Mutating a helical minibinder against a Rhizobium DUF4440 protein

The target was a DUF4440 domain-containing protein from Rhizobium, possibly a single domain of the full protein. The site lay across several strands and neighbouring loops, mixing arginines with polar and hydrophobic side chains. All structures and outcomes here were computed, and none was measured.

Target sequence: MTVEYELLEAERALYDAMVRKDIGALEGILHSDLIFVHSTALVEDRPAYLASVAANRYRYESIVPRPGGITRAYGDFALMSAEVDMNATLHVQVVLGWVREASRWLLVLRHAARIP

Starting binder sequence: NPLSNLSPEKRREIERDVEELLREAVARLRARGVTFSEADLRELRAELFRQLAAGAFEGPMPEDAVIAARRWVARR

Folding the sequences together gives this model.
């Protein structure tokens, strides 16, 4: 499998876990150094993000990346950028940062910006 | 119209979320010296309902609701 394909699989697993509020899956995806930047500029680290999920603070019905995104790999680090439709009605530009540790891609960055 | 497409069950779910979010946002803003009339509370409730029903919150709902409430207060 190509690195691009592995990263697309990791992205799909992330969004599925976010929609399902799957703490176990998220614990396997999120890096300990996570920086999660929301479209309002609120920043959460890994413990804060997981606490928000556990406290049912997110309402996501769907998270669907649009085709035509960008993937750039630099050894054990990678960036992905794509437009994403959240809840069918909210359109955001998302940048994801990944590090590969022990043959697993772990999320170190998520940054969302609203697209008007 | 997202509001006209809500099932009764979905509408009730959103209404319950809005009540909790309103309570928390108002409490946080009152702690910062903001006051609310009864009319303010009714209008803010409707605004939070509209935004939540439209799927407008990307972040954690309590934080997004406070931001929405602050913006509403600035415009009232």
């Amino acid at each position: 499998m190509t690195v691009e394909y592995e990263l697309l699989e990791a992205e799909r697993a992330l969004y599925d876990a976010m929609v399902r509020k799957d703490i176990g899956a998220l614990e396997g995806i999120l890096h300990s150094d996570l920086i999660f930047v929301h479209s309002t500029a609120l920043v959460e680290d890994r413990p804060a993000y997981l606490a928000s999920v556990a406290a049912n603070r997110y309402r996501y019905e769907s998270i669907v990346p649009r085709p035509g995104g960008i993937t750039r790999a630099y050894g054990d680090f990678a960036l992905m950028s794509a437009e994403v439709d959240m809840n069918a009605t909210l359109h955001v530009q998302v940048v994801l940062g990944w590090v590969r540790e022990a043959s697993r891609w772990l999320l170190v960055l998520r940054h969302a910006a609203r697209i008007p | 119209n997202p509001l006209s497409n809500l099932s009764p069950e979905k509408r009730r779910e959103i209404e319950r979320d809005v009540e909790e979010l309103l309570r928390e946002a108002v409490a946080r803003l009152r702690a910062r010296g903001v006051t609310f009339s009864e009319a303010d509370l009714r209008e803010l409730r409707a605004e939070l309902f509209r935004q939540l029903a439209a799927g407008a919150f990307e972040g954690p709902m309590p934080e997004d609701a406070v931001i929405a409430a602050r913006r509403w207060v600035a415009r009232r």

The 76-residue binder faced the site with parts of three helices and the loop between helices 2 and 3. Each mutant was made from, and compared with, the best design so far, called the reference.

1. Arg70Glu reversed a charge in helix 3, where the arginine had no lasting contact with the target. The mutant was more likely to bind, by the model, and became the reference. Glu70 made no lasting contact either, so contacts did not explain the gain; a more negative binder may suit this arginine-rich site.

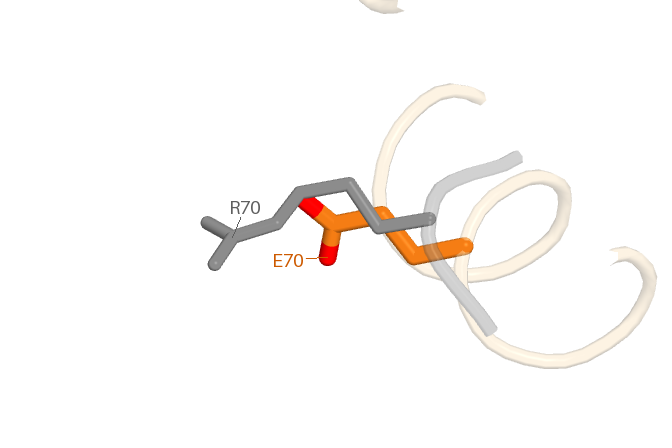
Arg70Glu, with no target residue near enough to draw; close-ups show old side chains in gray, new ones in orange and target residues in blue. These views use one predicted model apiece and draw its polar contacts as dashes; a bond that most other predictions lack is treated as absent in the text.

2. Leu3Ser replaced a leucine near the N-terminus that did not engage the target. The ranking hardly moved, and the reference stood. The serine also stayed off the interface, which probably explained the indifference.

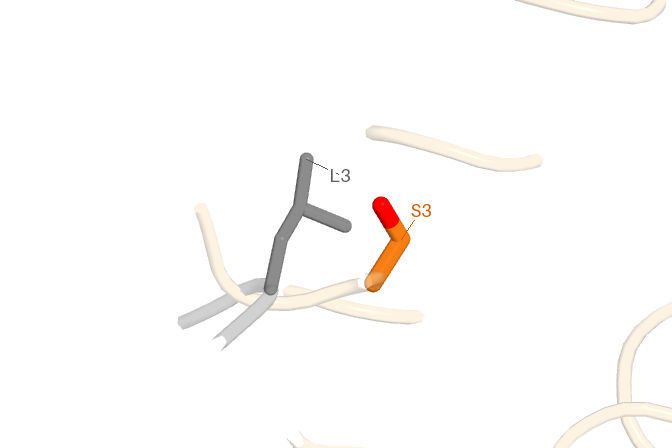
Leu3Ser, with no target residue close enough to show.

3. Glu13Ala/Ala56Val changed a helix 1 glutamate that formed a salt bridge with target Arg59, and a loop alanine whose backbone hydrogen-bonded to target Arg114. The predicted effect was neutral, and neither mutation was kept. Val56 preserved the backbone bond, while Ala13 only grazed Arg59. That bridge seemed dispensable, perhaps because binder Asp17 also paired with the arginine.

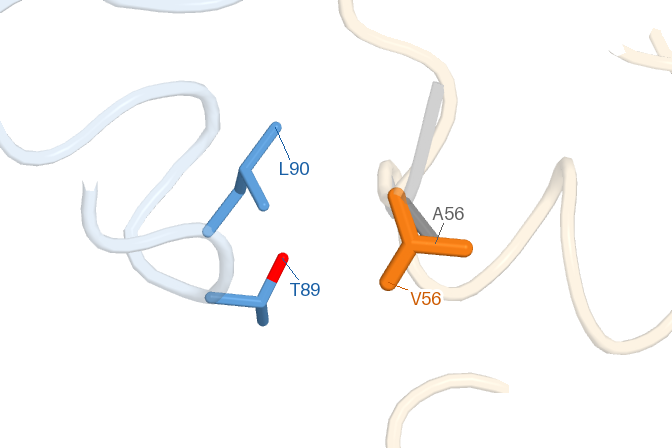
Ala56Val beside target Thr89 and Leu90.

4. Glu63Tyr/Ile67Val altered helix 3 residues that rested against target Leu42 and Thr40, respectively. This mutant ranked higher and became the reference. Tyr63 still lay against Leu42, and Val67 only brushed Thr40. Elsewhere, binder Glu58 settled against target Arg110, and binder Glu13 lost its bridge to target Arg59. An uncharged neighbour may suit the hydrophobic Leu42, though neither mutation was tested alone.

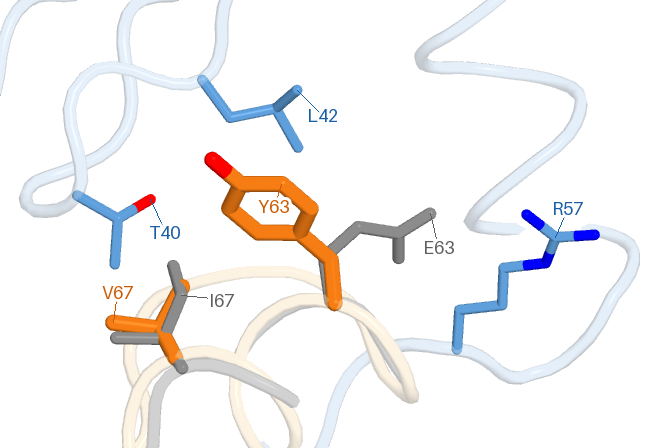
Glu63Tyr/Ile67Val with target Thr40, Leu42 and Arg57.

5. Asp64Glu lengthened a helix 3 side chain that skimmed target Thr40. By the model, binding was about as likely as before, so the reference was unchanged. Glu64 made only slight contact with target Ser39 and Thr40. Binder Glu13 regained its bridge to target Arg59 and binder Met61 lost contact with that arginine, with no evident net benefit.

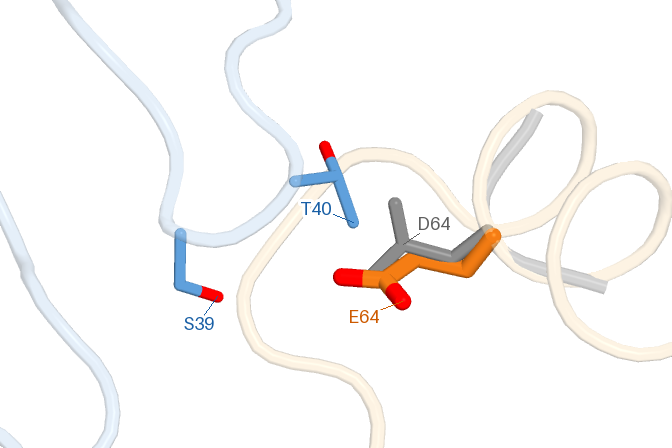
Asp64Glu near target Ser39 and Thr40.

6. Gly55Tyr put an aromatic ring on the loop glycine whose backbone hydrogen-bonded to target Asn87. The predicted effect was strongly negative, and the mutant was dropped. It could not be placed reliably on the target. Glycine permits backbone angles and close approaches that other residues disfavor, and the loop may have needed either.

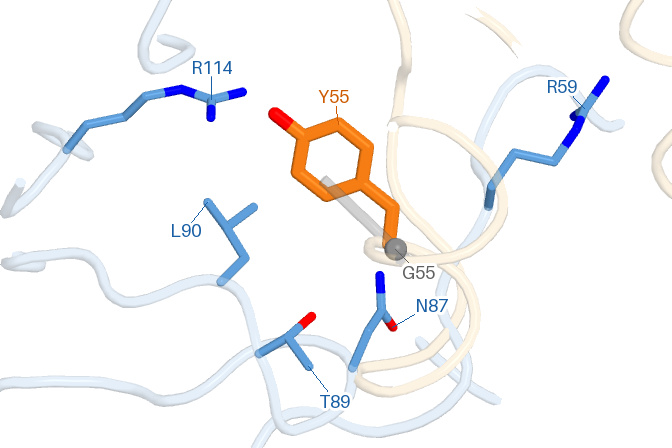
Gly55Tyr laid onto the reference pose, with target Asn87, Thr89 and Leu90.

7. Ala56Leu/Glu58Leu changed two loop residues. The Ala56 backbone bonded to target Arg114, while Glu58 hydrogen-bonded to target His38 and Ser39, formed a salt bridge with target Arg110 and lay against target Met86. The mutant ranked far lower and was discarded. Both leucines met target Leu90, and Leu58 kept the Met86 contact and a backbone bond to target Tyr60, but the other polar links vanished. Hydrophobic contact apparently could not replace them.

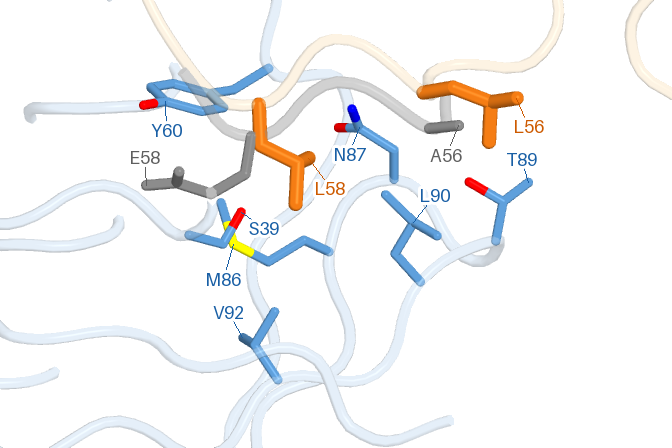
Ala56Leu/Glu58Leu among target Ser39, Tyr60, Met86 and Leu90.

8. Met61Leu/Tyr63Asn/Asp64Glu reworked the start of helix 3. Met61 shared a backbone hydrogen bond with target Arg57 and leaned on target Arg59, Tyr63 touched target Leu42, and Asp64 grazed target Thr40. The model found this mutant more likely to bind, and it became the reference.

Leu61 kept the methionine's contacts, and Asn63 added a hydrogen bond to Thr40 while staying against Leu42. Binder Glu64 and Val67 now rested on Thr40, and binder Pro62 on Arg57. The helix plausibly sat more snugly. Asp64Glu alone had been neutral, so the gain probably required at least one of the other mutations.

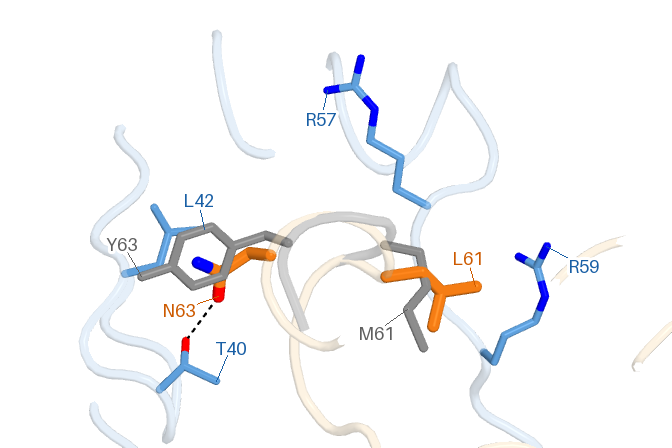
Met61Leu and Tyr63Asn with target Thr40, Leu42, Arg57 and Arg59.

9. Asp17Gly/Ala56Met/Phe57Asp changed the aspartate paired with target Arg59, the alanine backbone-bonded to target Arg114, and a loop phenylalanine lightly touching target Arg59, Tyr60, Asn87 and Leu90. Binding became far less likely, by the model, and the reference stayed. No dependable pose emerged. A lost salt bridge, a helix loosened by glycine or a disturbed loop could each have contributed.

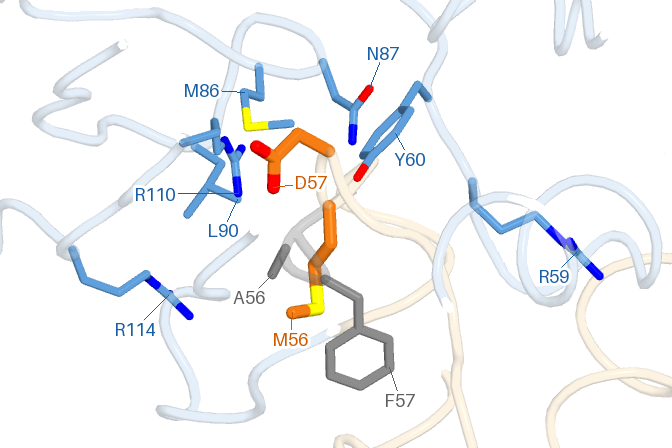
Ala56Met and Phe57Asp laid onto the reference pose, with target Arg59, Tyr60, Leu90 and Arg114.

10. Ala54Asn/Gly55Leu/Leu61Tyr enlarged residues whose backbones bonded to target Thr89, Asn87 and Arg57, respectively. The mutant fell far down the ranking and was set aside. Its placement was uncertain. Losing Gly55 might have sufficed, as in mutant 6, so little could be learned about the other mutations.

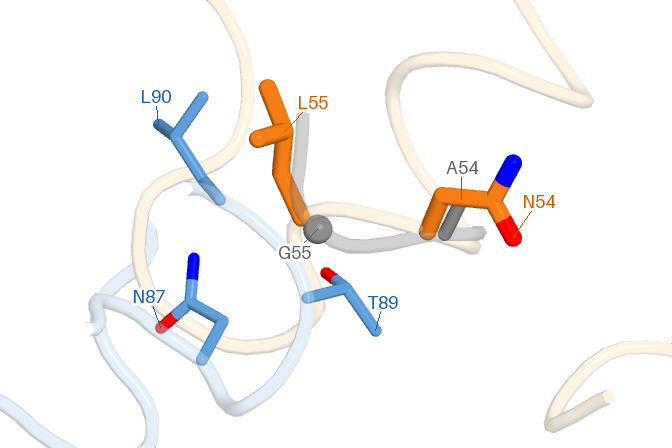
Ala54Asn and Gly55Leu overlaid on the reference pose, near target Asn87, Thr89 and Leu90.

11. Gly55Glu placed an acidic side chain at the glycine bonded to target Asn87. It ranked far lower and was not kept. The backbone bond disappeared, Glu55 merely brushed target Asn87, Thr89 and Leu90, and binder Glu58 sat less closely against target Arg110. Since aromatic and acidic replacements had both fared badly alone, glycine's small size or flexibility was probably what mattered.

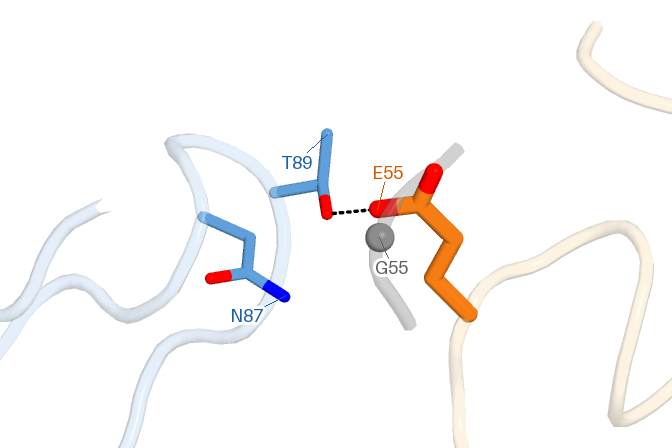
Gly55Glu next to target Asn87 and Thr89.

12. Lys10Phe/Phe57Leu/Glu58Gly changed the helix 1 lysine paired with target Glu61, the lightly contacting loop phenylalanine, and the glutamate linking target His38, Ser39 and Arg110. The predicted effect was large and negative, leaving the reference in place. The model found no convincing arrangement. Removing the Glu58 side chain was a likely cause, though not an isolated one.

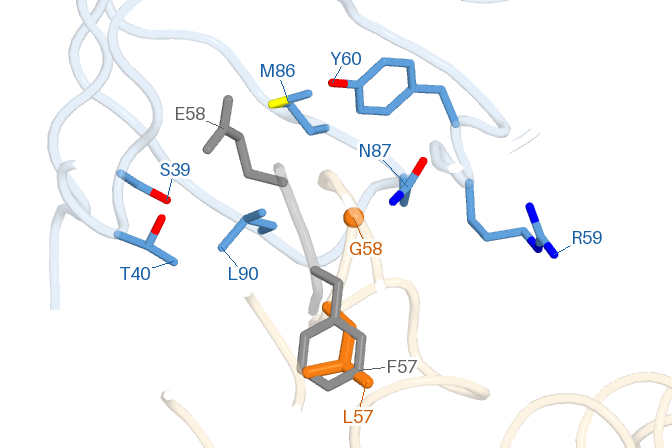
Phe57Leu and Glu58Gly laid onto the reference pose, with target Ser39, Arg59, Tyr60 and Met86.

13. Ala54Glu/Phe57Gly/Pro60Phe replaced the alanine backbone-bonded to target Thr89, the loop phenylalanine, and a proline nestled against target His38, Leu42 and Tyr58. This mutant was far less likely to bind, by the model, and was dropped. No pose could be trusted. A larger ring may not fit the proline's niche, and the loop may also have become too flexible.

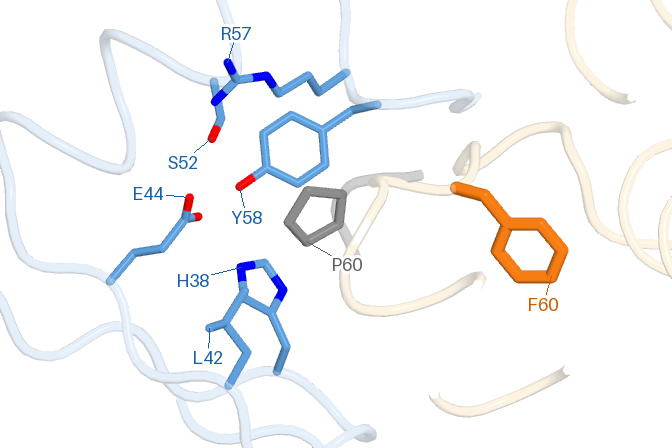
Pro60Phe overlaid on the reference pose, among target His38, Leu42, Arg57 and Tyr58.

14. Ala25Val/Val66Phe enlarged residues in helices 1 and 3 that had no persistent target contact. The mutant ranked level with the reference and was not adopted. Both new side chains stayed off the interface, and a new salt bridge from binder Glu64 to target Arg114 brought no apparent advantage.

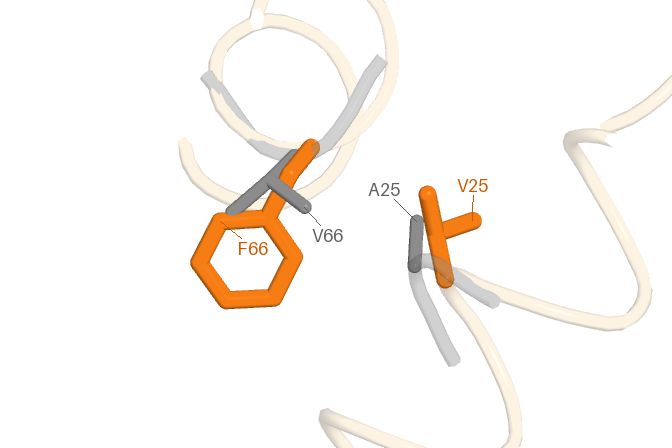
Ala25Val/Val66Phe, with no target residue near enough to draw.

15. Lys10Met/Asp17Ser/Glu64Met neutralized the residues paired with target Glu61 and Arg59, along with the glutamate resting on target Thr40. The predicted effect was sharply negative, and the reference remained. The complex was too uncertain to assign contacts. Losing the helix 1 salt bridges together may have unmoored that side of the binder, although Glu64Met could also have contributed.

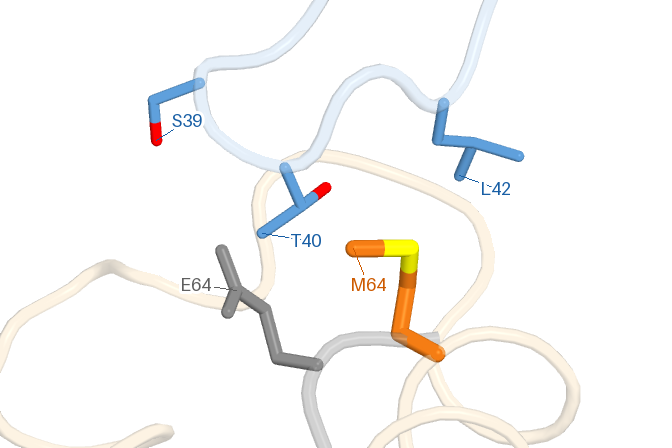
Glu64Met near target Ser39, Thr40 and Leu42.

16. Lys10Ile/Glu58Asp removed the partner of target Glu61 and shortened the glutamate that reached target His38, Ser39 and Arg110. The mutant ranked far lower and was discarded. Ile10 made no lasting contact. Asp58 kept the Arg110 bridge and a hydrogen bond to Ser39, and added a bridge to target Arg114, but lost His38 and the bond to the Ser39 backbone. Reach may matter as well as charge, though the missing lysine could also explain the drop.

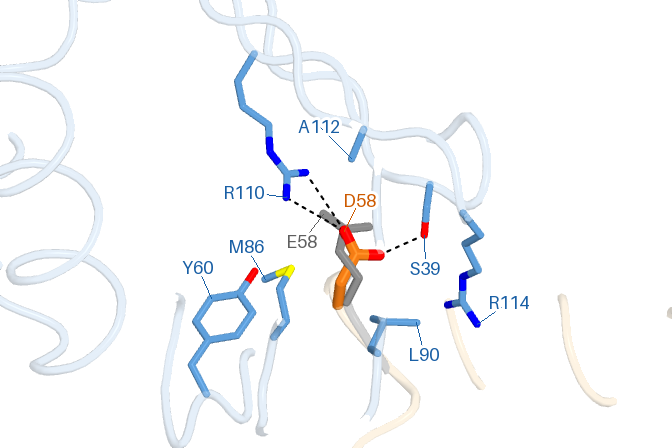
Glu58Asp with target Ser39, Met86, Arg110 and Arg114.

17. Glu58Tyr/Glu64Leu exchanged the loop glutamate bound to target His38, Ser39 and Arg110, and the helix 3 glutamate against target Thr40, for uncharged residues. By the model, binding was much less likely, and neither mutation was kept. No reliable pose was obtained. Tyrosine probably could not stand in for the carboxylate at position 58, although that change was not tested alone.

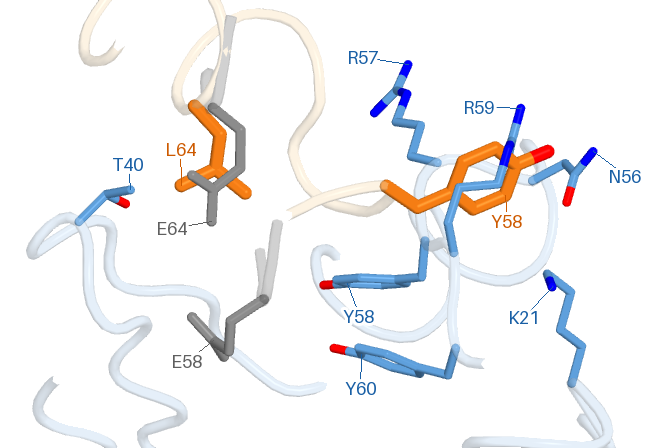
Glu58Tyr/Glu64Leu laid onto the reference pose, with target Thr40, Arg57, Arg59 and Tyr60.

The best design was mutant 8, which differed from the start by Met61Leu/Glu63Asn/Asp64Glu/Ile67Val/Arg70Glu, all in helix 3. It ranked far higher than the starting binder, and its interface was predicted with confidence.

Final binder sequence: NPLSNLSPEKRREIERDVEELLREAVARLRARGVTFSEADLRELRAELFRQLAAGAFEGPLPNEAVVAAERWVARR

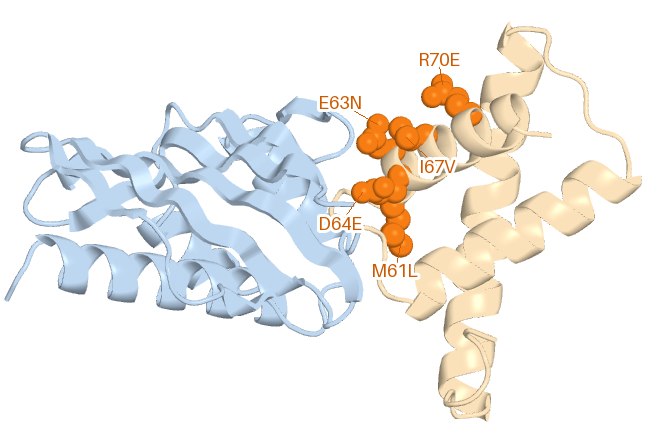
The final complex, with the target pale blue, the binder pale orange and side chains differing from the start as orange spheres.

For this target, the predictions favored a binder whose positions 54 to 56 offered backbone hydrogen bonds to target Thr89, Asn87 and Arg114, with glycine at 55. They favored glutamate at 58, reaching target His38, Ser39 and Arg110, and retaining Phe57 and Pro60, although these three were only changed in combinations. The same caveat applied to binder Lys10 and Asp17, the charge partners of target Glu61 and Arg59.

In helix 3, the favored set was leucine at 61 against target Arg59, asparagine at 63 bonding to target Thr40 beside Leu42, glutamate at 64 and valine at 67 against Thr40, and glutamate at 70. The changes to avoid, by the model, were adding a side chain at 55, shortening or neutralizing Glu58, and stripping Lys10 or Asp17 of charge. Additional salt bridges did not by themselves predict a better binder.